The target is the hydrogenase maturation protease of a Rhodospirillaceae bacterium.

Target sequence: MTVLFLGVGNLQRADDGAGPALAERLAADQSFAKKGIEVQPHSGEGASLMPLWEGADRVVIVDAMKSGKPLGTICRFDAINDTLKPDVFRYSSHLFGLAEATELSRALGTLPKAMIIYGIEGEEFTFGAAMSAQVEAALAEVETAVRKEFADL

Starting minibinder: RRRFRDFNFNSDDFSEEDQELIEDFLEDLFDYYGSPDHRGISVRDFIVEFARRNGVDVDEFKELIKRRLR

Folding the sequences together gives this model.
Amino acid sequence: MTVLFLGVGNLQRADDGAGPALAERLAADQSFAKKGIEVQPHSGEGASLMPLWEGADRVVIVDAMKSGKPLGTICRFDAINDTLKPDVFRYSSHLFGLAEATELSRALGTLPKAMIIYGIEGEEFTFGAAMSAQVEAALAEVETAVRKEFADL
Amino acid sequence: RRRFRDFNFNSDDFSEEDQELIEDFLEDLFDYYGSPDHRGISVRDFIVEFARRNGVDVDEFKELIKRRLR
């Protein structure tokens, strides 16, 4: 059984640091290691994401989104049952990102057995800026939800 | 040019031809998804069209992509 948590983003870009910040918190929690949950931050580059989740039984991902919703809005996506739209998890034009990697994995038949993605709406993405208070508050709520995703282990 | 089925696929070795094909595919896919208005074609259909344009069997091409990304 392979169970994985990925915190996607960039710690140095304010609200885009939400995923990696949560990954650091969960990696420090010995209960995750005792349950056999692999925890790691990830840049969100899609070609390197796909081999991480191929063959996994359960994957939970946290990533910032920029979709026009209010700052700090939390969305839960069931990637197995829903098609991800590219405009929710946008990256620079030089990156094949999370949404694209998910849909390529679907087309190739390499998605994990279960994949849940939590998106946190961000607004501040400037290099070196602090994470917004709304995203920090949302991240605490997402942490609780992520722990529930793994509660049956 | 040569088909993937003429090669032994028991390893992670890739010919220059296979590497170029995969890189071209990924570049085209990135360009497609980077477009402001790219909502017409699924990734599945994109793979089929790419394989057809390059004269490669779709199933063999899917397998090649999977091996490259492992």
């Amino acid at each position: 059984m392979t169970v994985l948590f990925l915190g996607v983003g960039n710690l140095q870009r304010a609200d885009d640091g939400a995923g990696p910040a949560l990954a650091e918190r969960l990696a420090a929690d010995q209960s995750f290691a005792k349950k056999g949950i692999e925890v790691q931050p990830h840049s969100g580059e899609g070609a390197s994401l796909m081999p991480l989740w191929e063959g996994a039984d359960r994957v939970v991902i946290v990533d910032a989104m920029k979709s026009g919703k209010p700052l700090g809005t939390i969305c839960r996506f069931d990637a197995i049952n829903d098609t991800l739209k590219p405009d929710v998890f946008r990256y620079s034009s030089h990156l094949f990102g999370l949404a694209e990697a998910t849909e390529l994995s679907r087309a190739l038949g390499t998605l994990p057995k279960a994949m849940i993605i939590y998106g946190i709406e961000g607004e501040e993405f400037t290099f070196g800026a602090a994470m917004s208070a709304q995203v920090e508050a949302a991240l605490a709520e997402v942490e609780t939800a992520v722990r529930k995703e793994f509660a049956d282990l | 040019r040569r088909r993937f089925r003429d090669f032994n696929f028991n390893s992670d070795d890739f010919s220059e031809e296979d590497q170029e094909l995969i890189e071209d595919f990924l570049e085209d896919l990135f360009d497609y998804y980077g477009s402001p208005d790219h909502r017409g074609i699924s990734v599945r259909d994109f793979i089929v069209e790419f394989a057809r344009r390059n004269g490669v069997d779709v199933d063999e091409f899917k397998e090649l992509i999977k091996r490259r990304l492992r």

Every structure here is a computed model, and every statement about binding is a prediction drawn from such a model, not a measurement.

The predicted effect of mutating the binder's valine 43 to phenylalanine is detrimental. In the starting design, our parent for now, Val43 sits in the second helix and rests against the target's Glu103, Leu104 and Ala107. The mutant cannot be placed reliably on the target, perhaps because an aromatic ring is too large for this space.

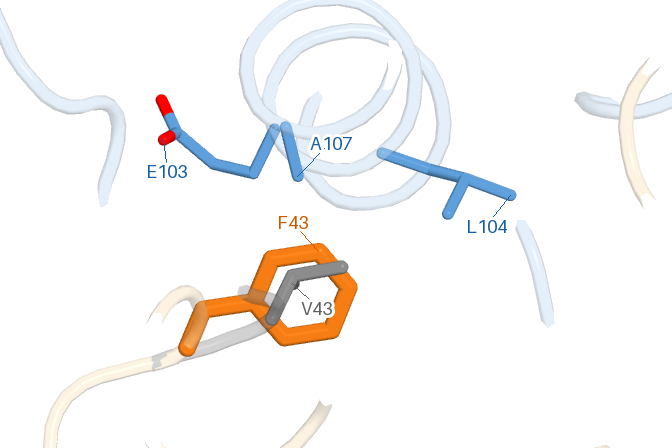
Valine 43 to phenylalanine near the target's Glu103, Leu104 and Ala107, with the old side chain in gray, the new one in orange and target residues in blue. Dashes in these pictures mark polar contacts in a single prediction; a bond that most other predictions lack is treated as absent in the text.

If valine 43 is instead changed to proline, binding is expected to weaken. Again no trustworthy arrangement emerges to replace valine's contacts with the target's Glu103, Leu104 and Ala107. Proline is close to valine in size but lacks the backbone NH used in helical hydrogen bonding, so it may distort the helix. We keep valine.

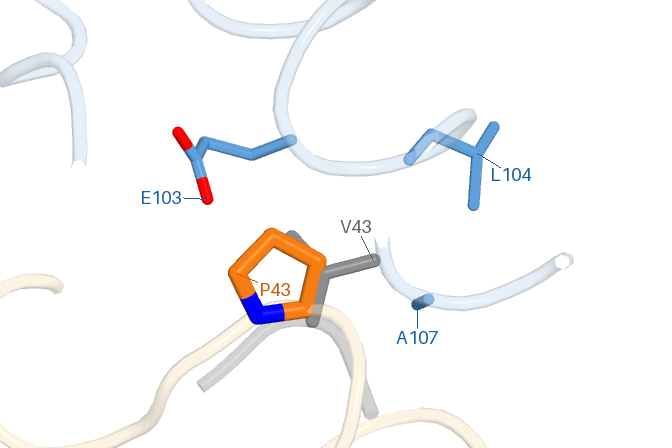
Valine 43 to proline, with the target's Glu103, Leu104 and Ala107.

With lysine 66 changed to phenylalanine, the binder is predicted to grip the target worse. The parent's Lys66, in the third helix, lies along the target's Leu108 and Thr110, whereas the mutant's position on the target is uncertain. Lysine's stem is a flexible hydrocarbon chain, and a broad, rigid ring may be a poor substitute here.

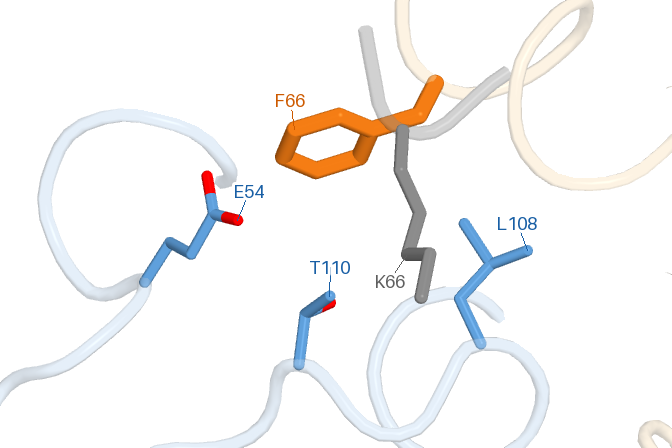
Lysine 66 to phenylalanine, with the target's Glu54, Leu108 and Thr110.

The lysine 66 to glutamate mutant probably binds less strongly, according to the model, which finds no dependable way to dock it. Glutamate offers the target's Leu108 and Thr110 a shorter nonpolar stem, and its negative charge may be unwelcome near the target's Glu54. The parent is unchanged.

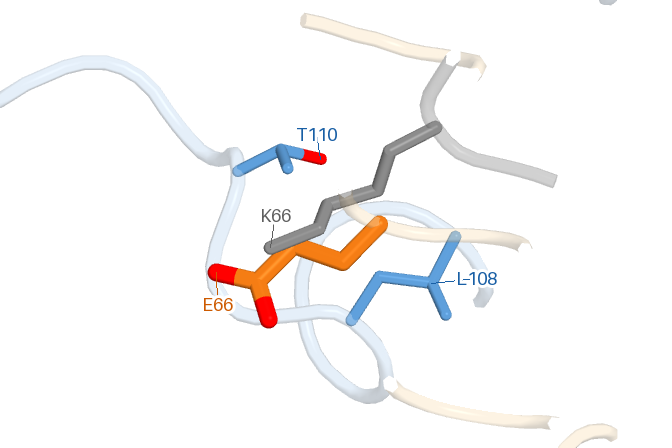
Lysine 66 to glutamate, with the target's Leu108 and Thr110.

The computed effect of arginine 70 to phenylalanine on binding is neutral. Arg70, the binder's last residue, forms a salt bridge with the target's Glu54. Phenylalanine gives this up and instead touches the target's Met50, Pro51, Glu54 and Thr110. The added surface contact seems roughly to offset the lost charge pair, and arginine stays.

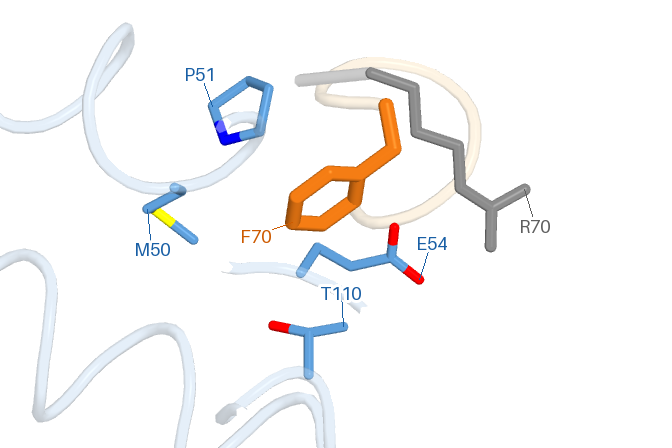
Arginine 70 to phenylalanine, with the target's Met50, Pro51, Glu54 and Thr110.

If phenylalanine 25 to proline is introduced, the model says binding will weaken. Phe25 reaches from the binder's first helix to the target's Leu104, and the mutant yields no credible complex. The mutation both removes a large hydrophobic group and puts a helix breaker in its place. Either could be responsible, and we retain Phe25.

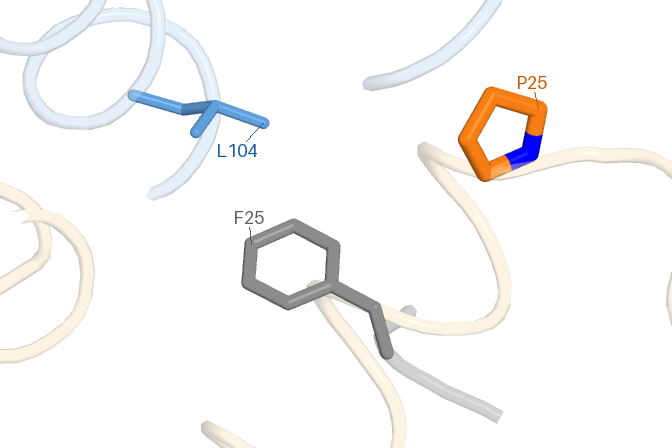
Phenylalanine 25 to proline, laid onto the parent's pose, with the target's Leu104.

With isoleucine 47 changed to serine, the predicted grip on the target is worse. The binder's Ile47, in the second helix, only grazes the target's Leu104, Ala107 and Leu108, yet without it the docking becomes unreliable. Such light contacts hardly explain the result. Isoleucine may also support the binder's own core, which small, polar serine would do poorly.

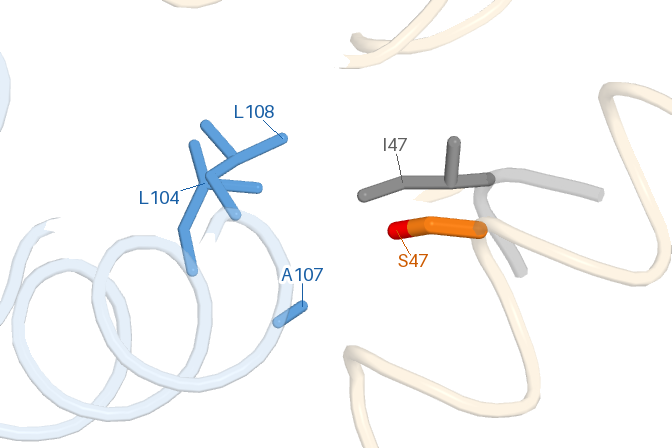
Isoleucine 47 to serine, with the target's Leu104, Ala107 and Leu108.

The arginine 44 to lysine mutant is predicted to bind about as strongly as the parent. Either side chain, projecting from the binder's second helix, just brushes the target's Ala107. Keeping the charge at a peripheral position apparently changes little, and the starting design remains the parent.

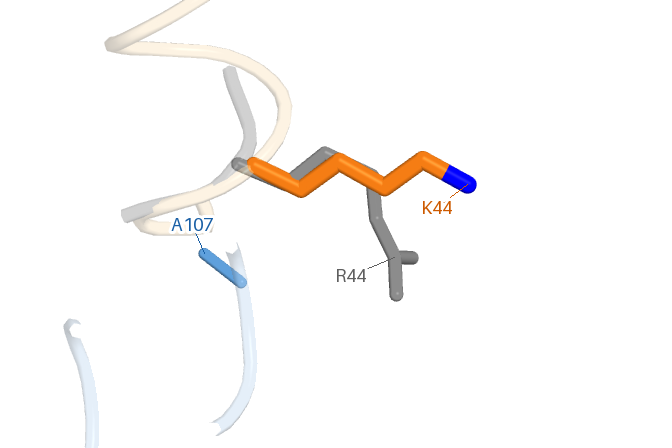
Arginine 44 to lysine, with the target's Ala107.

The modelled effect of lysine 66 to leucine is neutral, so it is not adopted. Leucine keeps the contact with the target's Leu108 and loses the one with Thr110. Compare this with phenylalanine and glutamate at the same position: the positive charge appears dispensable, provided an aliphatic chain still meets Leu108.

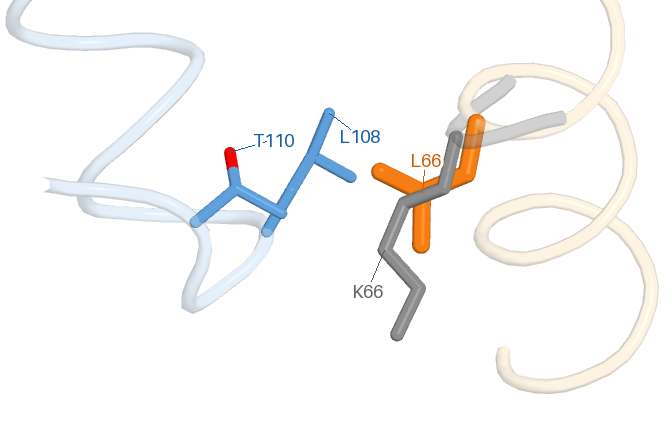
Lysine 66 to leucine, with the target's Leu108 and Thr110.

If leucine 69 is changed to phenylalanine, binding is expected to improve greatly. Leu69, in the binder's third helix, touches the target's Ala47 and Met50. Phenylalanine keeps both and also reaches the target's Phe96 and Leu104, suggesting that it fills a hydrophobic hollow that leucine leaves partly empty. Elsewhere, the binder's Tyr33 gains a hydrogen bond to the backbone of the target's Glu100. This mutant becomes the parent.

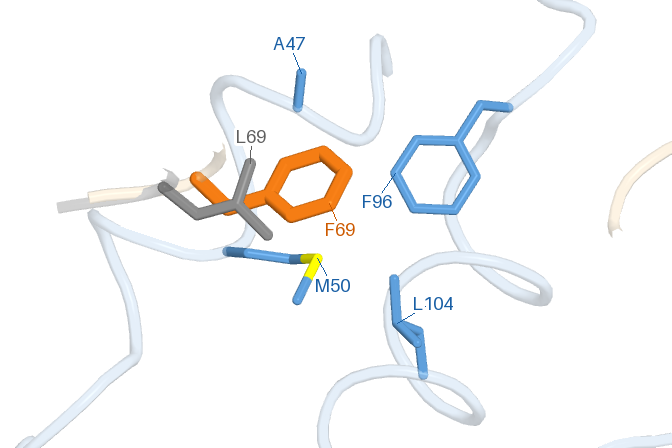
Leucine 69 to phenylalanine, with the target's Ala47, Met50, Phe96 and Leu104.

With leucine 29 changed to tyrosine, the binder is predicted to grip the target better. In the current parent, Leu29 in the first helix contacts only the target's Leu104. Tyrosine lies against both Glu100 and Leu104 and hydrogen bonds to their backbone, so it plausibly helps by combining a nonpolar ring with a polar tip.

Its neighbors adjust as well. The binder's Tyr33 moves its hydrogen bond from the backbone of the target's Glu100 to that of Leu84 and picks up the target's Ala99, while the binder's Val43 loses touch with Leu104. We carry Tyr29 forward alongside Phe69.

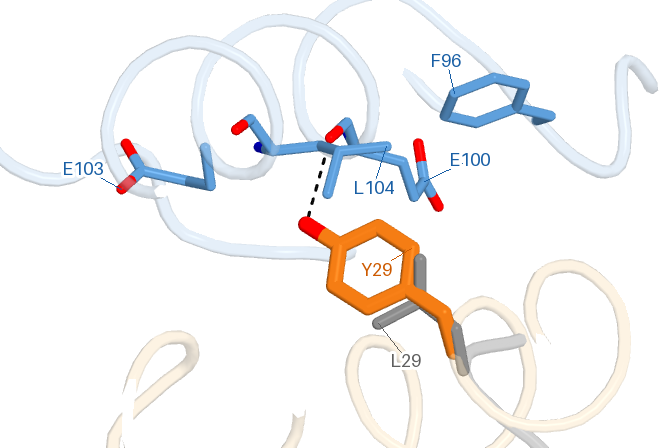
Leucine 29 to tyrosine, with the target's Phe96, Glu100, Glu103 and Leu104.

The lysine 62 to alanine mutant probably binds far less strongly, by the model's estimate. Lys62, in the binder's third helix, leans on the target's Leu108, which alanine can scarcely reach. A new contact between the binder's Arg2 and the target's Leu95 does not make up the difference. Lysine's long stem likely serves as hydrophobic cover for Leu108, and we keep it.

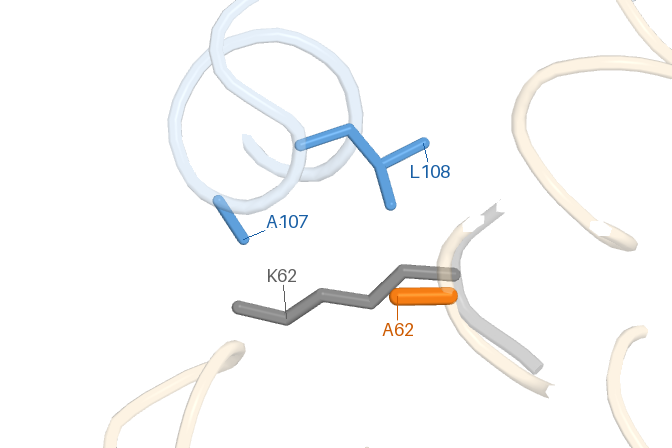
Lysine 62 to alanine, with the target's Ala107 and Leu108.

The predicted effect of phenylalanine 30 to tyrosine is detrimental. In this parent, Phe30 in the first helix touches the target's Leu95. Tyrosine preserves that contact and adds one with the target's Arg90, including a hydrogen bond. The contacts alone do not explain the decline, but note that a new hydrogen bond need not repay the cost of taking polar groups out of water. The mutation is dropped.

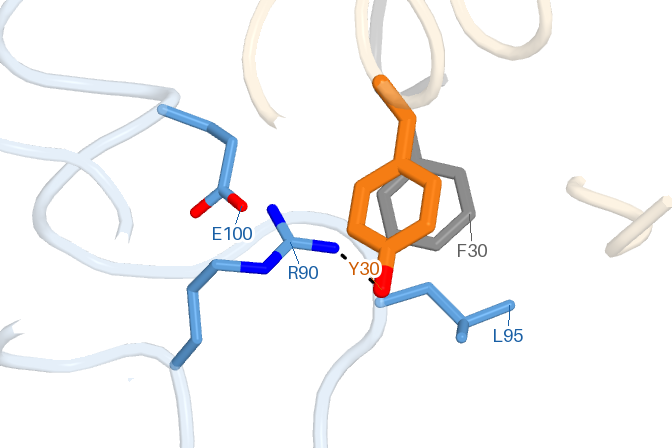
Phenylalanine 30 to tyrosine, with the target's Arg90, Leu95 and Glu100.

If phenylalanine 30 is changed to leucine, the computed binding improves. Leucine still meets the target's Leu95 and now also nestles against Phe96 and Glu100. Taken with the tyrosine result, this suggests that a compact aliphatic side chain fits here better than either ring. The new parent carries Tyr29, Leu30 and Phe69.

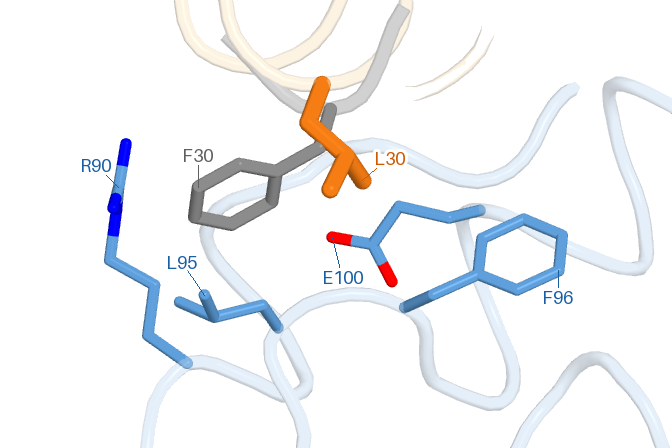
Phenylalanine 30 to leucine, with the target's Arg90, Leu95, Phe96 and Glu100.

With tyrosine 29 changed to asparagine, the modelled grip is far worse. The parent's Tyr29 now lies against the target's Phe96, Glu100 and Leu104, still hydrogen bonding to the backbone of the latter two. The mutant has no convincing placement. Asparagine can form hydrogen bonds, but it presumably lacks the reach and nonpolar surface needed here, so Tyr29 stays.

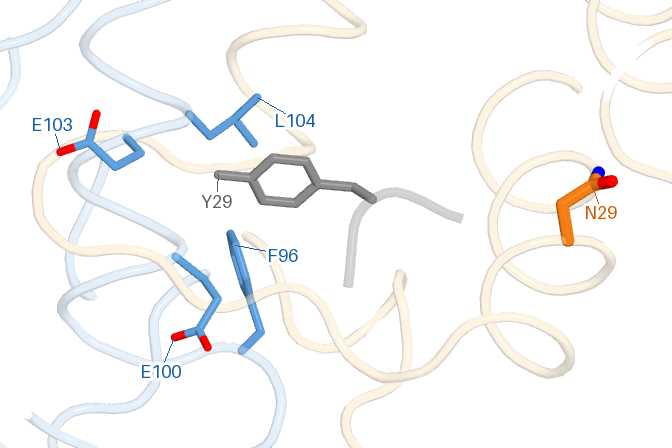
Tyrosine 29 to asparagine, laid onto the parent's pose, with the target's Phe96, Glu100, Glu103 and Leu104.

The phenylalanine 69 to leucine mutant, which restores the original residue, is expected to bind far less strongly. Leucine holds on to the target's Ala47 and Met50 but falls short of Phe96 and Leu104, and the binder's Tyr29 also loses contact with Phe96. The ring thus seems to matter even with positions 29 and 30 improved, and Phe69 is retained.

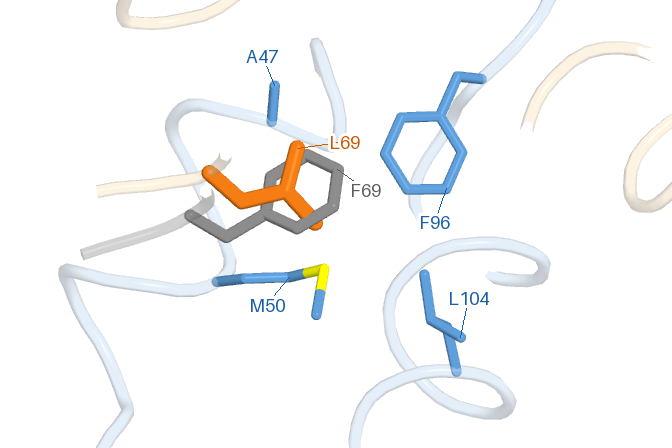
Phenylalanine 69 to leucine, with the target's Ala47, Met50, Phe96 and Leu104.

The best design overall combines leucine 29 to tyrosine, phenylalanine 30 to leucine and leucine 69 to phenylalanine. Its interface is modelled with confidence, and it is predicted to bind far better than the starting design.

Final minibinder: RRRFRDFNFNSDDFSEEDQELIEDFLEDYLDYYGSPDHRGISVRDFIVEFARRNGVDVDEFKELIKRRFR

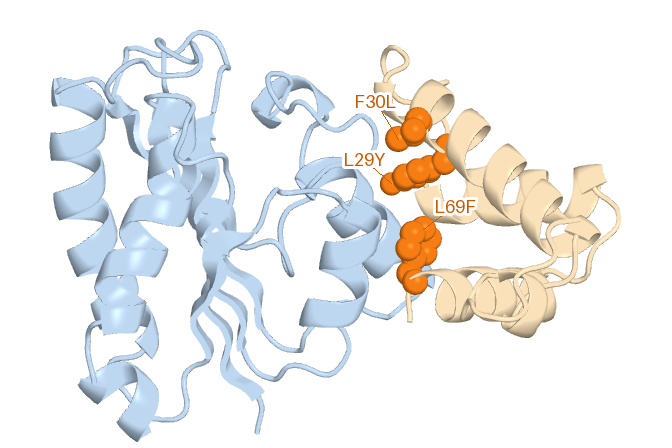
The whole final complex, with the target in pale blue, the binder in pale orange and the side chains that differ from the start as orange spheres.

For this target, the predictions favor well-fitted hydrophobic coverage of its Ala47, Met50, Leu95, Phe96, Leu104 and Leu108. Binder position 69 calls for a ring large enough to span from the target's Ala47 and Met50 to Phe96 and Leu104. Position 29 does best with tyrosine, which both covers the surface and reaches the target's backbone, while position 30 prefers the smaller leucine. Positions 62 and 66 suit aliphatic stems long enough to rest on the target's Leu108, and the binder's Phe25, Val43 and Ile47 are worth keeping. The binder's Tyr33, His38 and Ile65 also contribute contacts, though no mutant tests them. Position 44 tolerates lysine, and position 70 accepts either a salt bridge or an aromatic contact.

The predictions argue against proline at helical positions 25 and 43, aromatic rings at 30, 43 and 66, and a negative charge at 66. They also disfavor shrinking the side chains at 29, 47, 62 and 69.